The starting design is an antibody Fv bound, in the model, to a bacterial CdiA-CT RNase A domain-containing protein. Every structure and binding effect described here is computed, not measured.

Target: MPITVAGDDLNVKSVDWDHLLTQHGLEGCNAAMTSGWQRKSKWYDAKGEEGIKEEVNRAFDMFRQHAKQQGTVTLQQDGDGRSVVDVDVQEAVGTGLSGSQTTHVRLVLEVKHSGDTHIVTAFPL

Starting design: VH: EVQLVESGGGLVQPGGSLRLSCAASGFTIDLHYIHWVRQAPGKGLEWVARIYAVYGGTRYADSVKGRFTISADTSKNTAYLQMNSLRAEDTAVYYCSRYDPFQPGKLDVWGQGTLVTVSS VL: DIQMTQSPSSLSASVGDRVTITCRASQDISNYLAWYQQKPGKAPKLLIYSASKLQSGVPSRFSGSRSGTDFTLTISSLQPEDFATYYCQQSLSVPFTFGQGTKVEIK

A model of the two together, with the target as the first chain:
Amino acid sequence: MPITVAGDDLNVKSVDWDHLLTQHGLEGCNAAMTSGWQRKSKWYDAKGEEGIKEEVNRAFDMFRQHAKQQGTVTLQQDGDGRSVVDVDVQEAVGTGLSGSQTTHVRLVLEVKHSGDTHIVTAFPL
Amino acid sequence: EVQLVESGGGLVQPGGSLRLSCAASGFTIDLHYIHWVRQAPGKGLEWVARIYAVYGGTRYADSVKGRFTISADTSKNTAYLQMNSLRAEDTAVYYCSRYDPFQPGKLDVWGQGTLVTVSS
Amino acid sequence: DIQMTQSPSSLSASVGDRVTITCRASQDISNYLAWYQQKPGKAPKLLIYSASKLQSGVPSRFSGSRSGTDFTLTISSLQPEDFATYYCQQSLSVPFTFGQGTKVEIK
């Protein structure tokens, strides 16, 4: 079911940092405690926690600016109300599911009709 | 029609300065990376710099760091390359090109180029 | 910096020939490779992006492939308008380096 939101209204209300860092984060962070971590895409350790947060926030802001310039954005939603946005940040950010380096960030979002947005997770694609 | 047009090239002495412009039409630069790529006479292509106009997020080749500054004026839909402390090896045709961060990674539109000659 | 080693530096071929140009990256670049064509006095023109995807409006005789860090541009049947210099470029890591170019001359 698609959702259409004014780009000017998009804003981050919350981010699931614990999930994001645990599932895709630093090897020294809680990553080793999750099932399947070795098969997930991973942010580069050298970025550190703050560097990862910067990349995620930057990727979302790039999307917000894109939506703002379009006036509105229409997002496809899955059965859990989640939408996917892929953004090229033109810097290697980590390894994707294939194990190869990538410059793409995938954002997994829950977007309300108000524009209020929860970032469920984000990872190198 | 989507278009990029470079201007501002010319003859300059070593140590001099020059500002190149990359004027966009048919799209807005704030939604794109803008890249500068140069080509010395008879030589290959060399990537110089890129910007994402919304952030001022800039990156430079080591050969130009500290001397060149890429910038953008979204109200004029134009990117710039300020070139200072110019050297003979900066002599080249300078191209600008665009890259859409929401599409597969490619430099799909290029300007015609502007010639910079650095000579005493 | 990622080095892009392109070969051959030049070649001559006849109309109708199959032409192969290769580019080797000094490290893994995934599929972050593009091929450009440049004719004398003109800007580069994108042919192939993401290693193997054909840009809109580019003839289907052009194709790209990847094997590890080796990338190949193939022109299946060379045409007179394919006289040009061809460049690969990696876009994984700054600086976004180009190969040194391959000049294709038509006999």
């Amino acid at each position: 079911m698609p959702i259409t939101v004014a780009g000017d209204d998009l804003n981050v209300k919350s981010v699931d940092w614990d999930h994001l860092l645990t599932q895709h984060g630093l090897e020294g962070c809680n990553a080793a405690m999750t099932s399947g971590w070795q098969r997930k895409s991973k942010w580069y350790d050298a970025k550190g926690e703050e560097g990862i947060k910067e990349e995620v926030n930057r990727a979302f802001d790039m999307f917000r600016q894109h939506a703002k310039q379009q006036g509105t954005v229409t997002l496809q939603q899955d059965g859990d109300g989640r939408s996917v946005v892929d953004v090229d940040v033109q810097e290697a950010v980590g390894t994707g599911l294939s194990g190869s380096q990538t410059t793409h960030v995938r954002l997994v979002l829950e977007v309300k009709h108000s524009g209020d947005t929860h970032i469920v997770t984000a990872f190198p694609l | 029609e989507v278009q990029l047009v470079e201007s501002g090239g010319g003859l300059v002495q070593p140590g001099g300065s020059l500002r190149l412009s990359c004027a966009a039409s048919g799209f807005t630069i704030d939604l794109h990376y803008i890249h500068w790529v140069r080509q010395a006479p008879g030589k290959g292509l060399e990537w110089v710099a890129r910007i994402y106009a919304v952030y001022g997020g800039t990156r430079y080749a080591d050969s130009v760091k500290g001397r060149f500054t890429i910038s953008a004026d979204t109200s004029k839909n134009t990117a710039y390359l300020q070139m200072n402390s110019l050297r003979a090896e900066d002599t080249a045709v300078y191209y600008c090109s665009r890259y859409d961060p929401f599409q597969p990674g490619k430099l799909d539109v290029w300007g015609q180029g502007t010639l910079v000659t650095v000579s005493s | 910096d990622i080095q892009m080693t392109q070969s051959p530096s030049s070649l001559s071929a006849s109309v109708g020939d199959r032409v192969t140009i290769t580019c080797r990256a000094s490290q893994d670049i995934s599929n972050y490779l593009a091929w450009y064509q440049q004719k004398p006095g003109k800007a580069p023109k994108l042919l192939i992006y993401s290693a193997s995807k054909l840009q809109s409006g580019v003839p289907s005789r052009f194709s790209g492939s990847r094997s590890g860090t080796d990338f190949t541009l193939t022109i299946s049947s060379l045409q007179p308008e394919d006289f040009a210099t061809y460049y690969c470029q990696q876009s994984l890591s700054v600086p976004f380096t180009f190969g040194q170019g391959t000049k294709v001359e038509i006999k």

Numbering is sequential along each chain. Antibody residues are marked HC (heavy chain) or LC (light chain), and unmarked residues belong to the target.

The HC loops cover a helix bearing M62, F63 and H66, along with the neighbouring stretch from V85 to E91, where HC R50 and HC R59 form salt bridges with E91. The LC lies against Q101 to H104. Each design is compared with the reference, the best design so far.

## Design 1: LC Y32S

LC Y32, in CDR-L1, packs against and hydrogen-bonds with T102, T103 and H104. Is the interaction likely to be reinforced by LC Y32S?

Yes, likely reinforced, and this becomes the reference. The serine only grazes H104, but HC P104 now reaches that residue and HC R50 engages Q90, while HC Y55 and HC P101 lose some packing. Removing the ring may let the antibody settle differently.

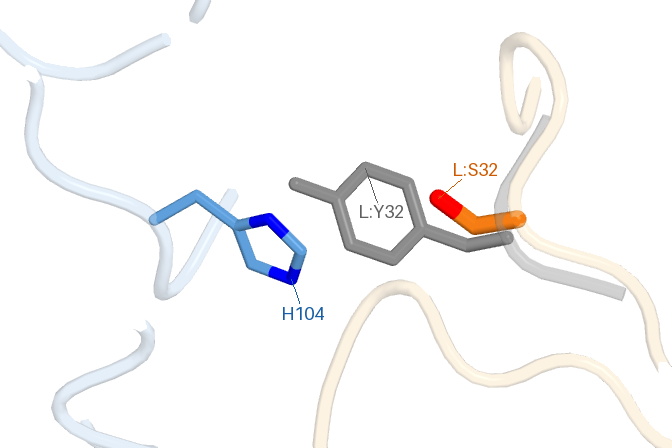
LC Y32S near H104, with the old binder laid onto the new pose; in close-ups, old side chains are gray, new ones orange and target residues blue. In every panel, a dashed line is a polar contact in that particular model; the discussion ignores those that don't recur across predictions.

## Design 2: HC H32Y, Y33F and F102L

In CDR-H1, HC H32 has no steady contact, while HC Y33 packs on M62, V89 and Q90 and hydrogen-bonds to the backbone from D88 to Q90. HC F102, in CDR-H3, touches M62, F63, H66, V85 and V87. With HC H32Y, Y33F and F102L together, is less affinity predicted?

No, it is predicted to hold more, and all three changes carry forward. HC Y32 makes no steady contact, HC F33 keeps the packing without the hydrogen bonds, and HC L102 touches M62, F63 and H66. HC L31 and HC P101 gain contacts with H66. The fit against the helix may be better, but this design cannot apportion the credit.

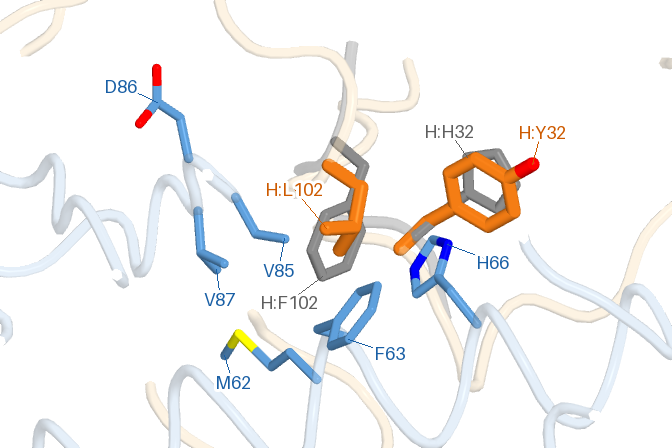
HC F102L and HC H32Y, with M62, F63, H66 and V85 to V87.

## Design 3: HC Y52S, HC Y99F and LC L92F

HC Y52 rests on M62. HC Y99 hydrogen-bonds to D88 and packs on D88 and Q90. LC L92 packs on Q101 and T102, and its backbone bonds to T103. Do HC Y52S, HC Y99F and LC L92F compromise predicted binding?

Yes, severely. HC S52 loses M62, HC F99 has no hydroxyl to offer D88, and LC F92 packs along S100 to T102 without the bonds to T103. Any of these losses could contribute.

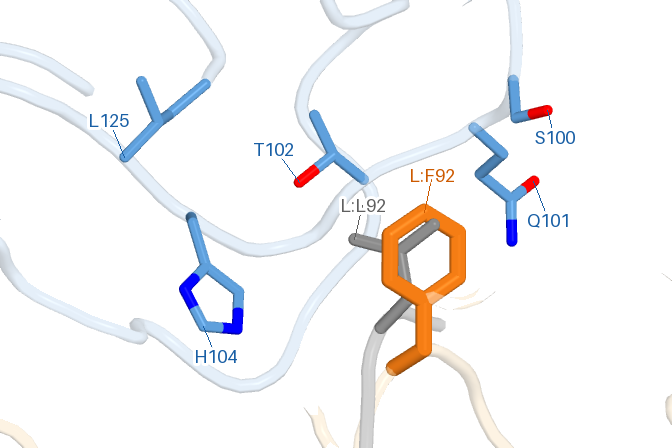
LC L92F, with S100, Q101, T102, H104 and L125.

## Design 4: HC L102V

HC L102 sits against M62, F63 and H66. In which direction, if any, does HC L102V move predicted binding?

Downward: it deteriorates. Valine keeps F63 and H66 but misses M62, and HC P101 slips off H66. The shorter side chain probably fills this largely hydrophobic patch less well.

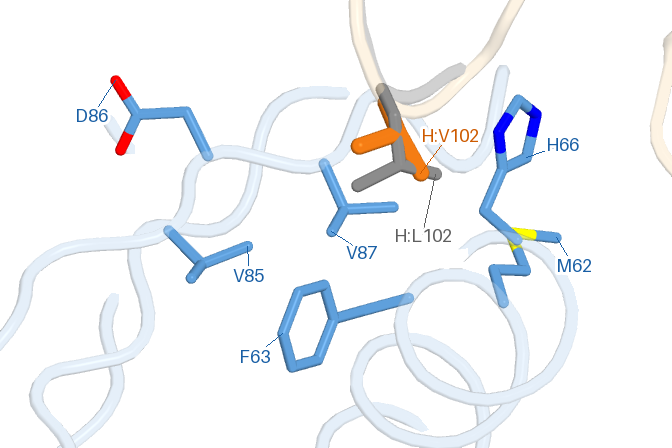
HC L102V, with M62, F63, H66 and V85 to V87.

## Design 5: HC F33Y

HC F33 packs on M62, V89 and Q90. Is HC F33Y, which restores the original tyrosine, a predicted improvement on the reference?

No, a step backward. The hydroxyl bonds to the backbone of D88 and V89, yet HC L102 loses M62. Those bonds may not repay the cost of burying a polar group and disturbing nearby packing. This suggests that HC Y33F contributed to the gain in design 2.

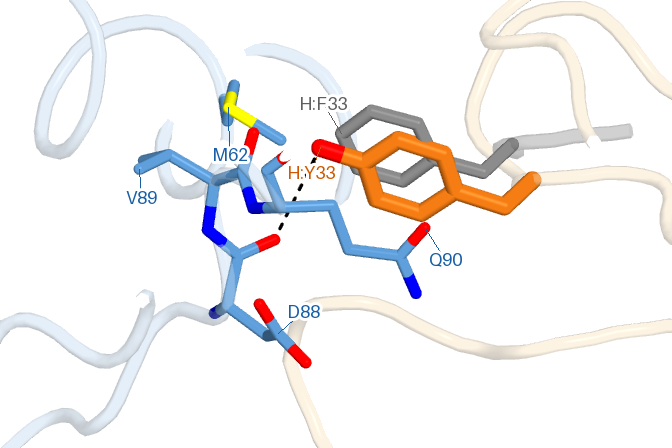
HC F33Y, with M62, D88, V89 and Q90.

## Design 6: HC Y52R

HC Y52, in CDR-H2, lays its ring on M62. Is HC Y52R likely to reinforce the interaction?

No, it is likely undermined, and badly. The model cannot place this complex reliably, so the new contacts are unknown. A flexible, charged side chain is plausibly a poor substitute for a ring beside methionine.

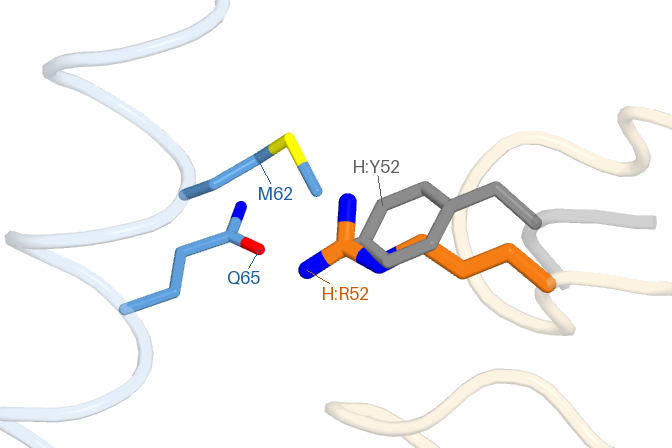
HC Y52R, with M62 and Q65.

## Design 7: HC F33S

HC F33S puts a small polar residue in place of the ring that touches M62, V89 and Q90. Is this design expected to retain less affinity than the reference?

No, it is expected to retain about the same, and the reference stands. Serine hydrogen-bonds to Q90, and HC Y52 now packs there too, though HC H35 loses its bond to Q90 and two LC backbone bonds disappear. The gains may offset the losses, so a ring appears optional here.

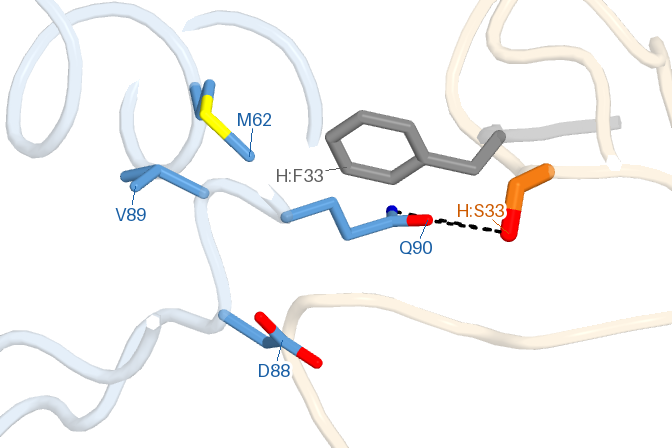
HC F33S, with M62, D88, V89 and Q90.

## Design 8: HC Y99S

HC Y99, in CDR-H3, bonds to D88 and packs against both D88 and Q90. Does HC Y99S compromise binding in the model?

Yes, predicted binding falls sharply, and no dependable pose emerges. Serine keeps a hydroxyl, but it is probably too short to reach D88 and has no ring for packing.

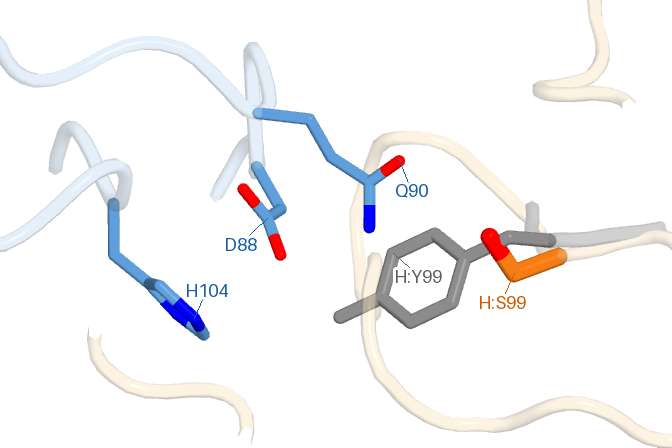
HC Y99S laid onto the earlier design's pose, with D88, Q90 and H104.

## Design 9: LC S91W

LC S91, in CDR-L3, hydrogen-bonds to H104 through its backbone. Which way, if either, does LC S91W shift predicted binding?

There is no clear shift, and the reference stays. Tryptophan just brushes Q90, and the bond to H104 is gone. LC D28 gains a bond to S100, while a few other contacts lapse. The bulk seems tolerated but unrewarded.

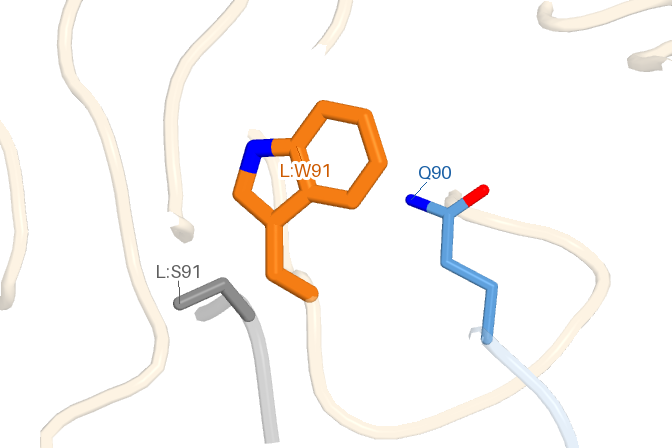
LC S91W, with Q90.

## Design 10: HC Y52F

HC Y52F removes only the hydroxyl from the ring that rests on M62. Is this predicted to improve on the reference?

No, it is a step backward. Phenylalanine still packs on M62, but HC L31 loses its backbone bond to H66 and HC P101 its packing there. The hydroxyl has no steady target partner, so any role it plays is probably indirect.

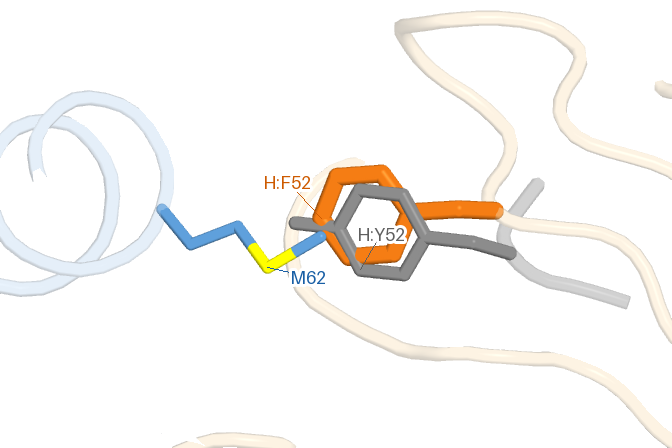
HC Y52F, with M62.

## Design 11: LC S91L

The reference still has LC S91, with its backbone bond to H104. Is the interaction likely to be reinforced by LC S91L?

No, likely undermined. Leucine finds no steady partner, LC D28 loses S98 and S100, and HC T28 loses Q69. Size alone cannot be the reason, since the larger tryptophan is tolerated; leucine may simply offer nothing to offset the losses.

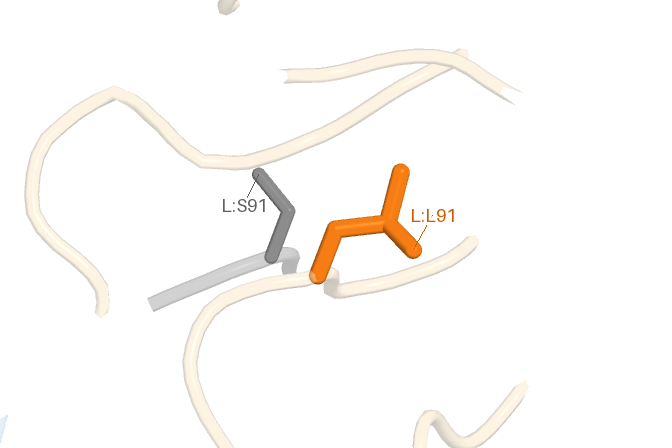
LC S91L, with no target residue close enough to be drawn.

## Design 12: LC S32Y

LC S32 makes only glancing contact with H104. LC S32Y reverses the first change, now alongside the HC changes of design 2. Does it retain less predicted affinity than the reference?

No, it is predicted to hold more, and it becomes the reference. The ring packs on H104 without its original contacts to T102 and T103, and HC P104 leaves D88. Tyrosine's value here seems to depend on the surrounding interface, so an earlier change can be worth retesting.

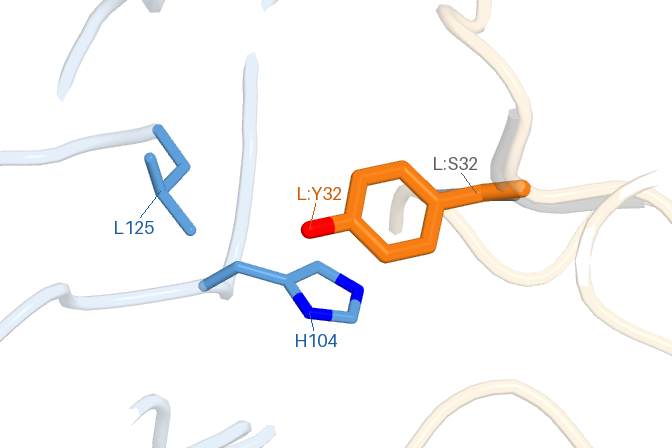
LC S32Y, with H104 and L125.

## Design 13: HC F33Y

In the new reference, HC F33 still packs on M62, V89 and Q90. Does HC F33Y compromise predicted binding in this setting?

Yes, heavily. The backbone bonds to D88 and V89 return, and LC Y32 gains a bond to H104, but packing on V89 is lost and HC L102 again leaves M62. As in design 5, a hydroxyl on the end of this ring appears to cost more than it earns.

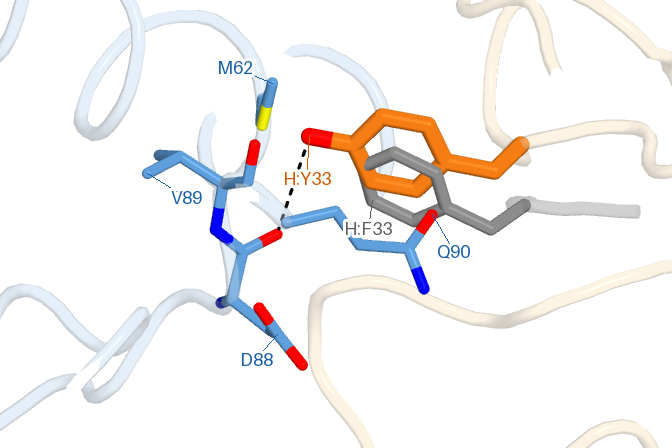
HC F33Y, with M62, D88, V89 and Q90.

## Design 14: HC H35Y, R50F and P104M

HC H35 hydrogen-bonds to Q90, HC R50 contacts Q90 and pairs with E91, and HC P104 packs on H104. In which direction, if any, do HC H35Y, R50F and P104M take predicted binding?

Downward. HC Y35 still bonds to Q90 and HC F50 packs on it, but HC M104 has no steady contact. E91 loses its salt bridges to both HC position 50 and HC R59. Leaving that charge unpaired is a plausible cost, though none of these changes is tested alone.

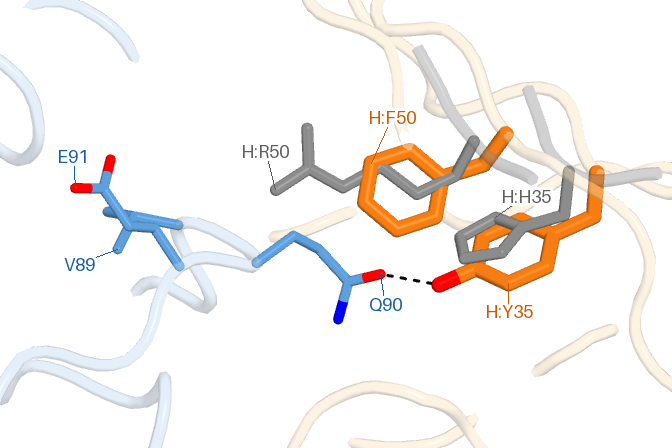
HC R50F and HC H35Y, with V89, Q90 and E91.

## Design 15: LC Y32H

LC Y32 packs against H104. Is LC Y32H, with its smaller ring, a predicted improvement?

No, a step backward. Histidine also packs on H104, and HC P104 regains D88. The contacts do not explain the decline, although a smaller, more polar ring may cover H104 less well.

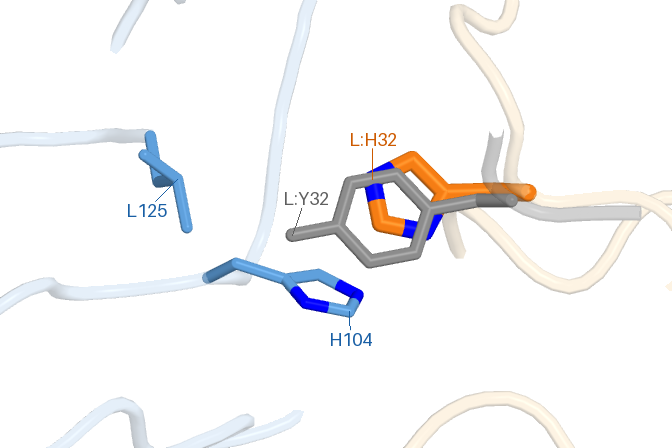
LC Y32H, with H104 and L125.

## Design 16: LC L92T

LC L92 packs on T102, and its backbone bonds to T103 and H104. Is LC L92T likely to reinforce the interaction?

No, likely undermined. Threonine keeps a backbone bond to T103 but loses T102 and H104, despite new hydrogen bonds elsewhere. Leucine's packing probably helps seat CDR-L3 against this stretch.

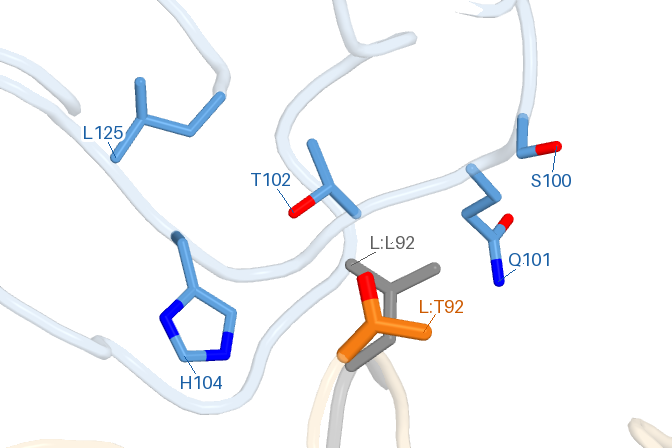
LC L92T, with S100, Q101, T102, H104 and L125.

## What this target wants

The best is design 12, which differs from the start by HC H32Y, Y33F and F102L. It is predicted to bind far better than the start, with moderate confidence in the modelled interface.

Final design: VH: EVQLVESGGGLVQPGGSLRLSCAASGFTIDLYFIHWVRQAPGKGLEWVARIYAVYGGTRYADSVKGRFTISADTSKNTAYLQMNSLRAEDTAVYYCSRYDPLQPGKLDVWGQGTLVTVSS VL: DIQMTQSPSSLSASVGDRVTITCRASQDISNYLAWYQQKPGKAPKLLIYSASKLQSGVPSRFSGSRSGTDFTLTISSLQPEDFATYYCQQSLSVPFTFGQGTKVEIK

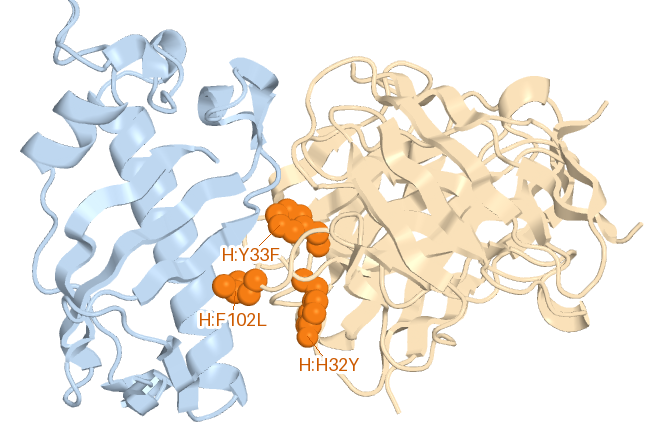
The whole final complex, with the target pale blue, the binder pale orange and side chains that differ from the start as orange spheres.

At the helix, the predictions favor hydrophobic packing on M62, F63 and H66, with leucine over valine at HC 102 and tyrosine over phenylalanine or arginine at HC 52. Along D88 to E91, they favor a tyrosine at HC 99 that reaches D88, and phenylalanine or serine at HC 33. They also support keeping HC R50 and HC R59 paired with E91, though that evidence comes from a combined change.

Against T102 to H104, the predictions favor leucine at LC 92 and, with the final HC, tyrosine at LC 32. LC 91 accepts serine or tryptophan, but does worse with leucine.

The changes they discourage include shortening HC 99, HC 102 or LC 92, and returning tyrosine to HC 33, where extra hydrogen bonds come with weaker predicted binding.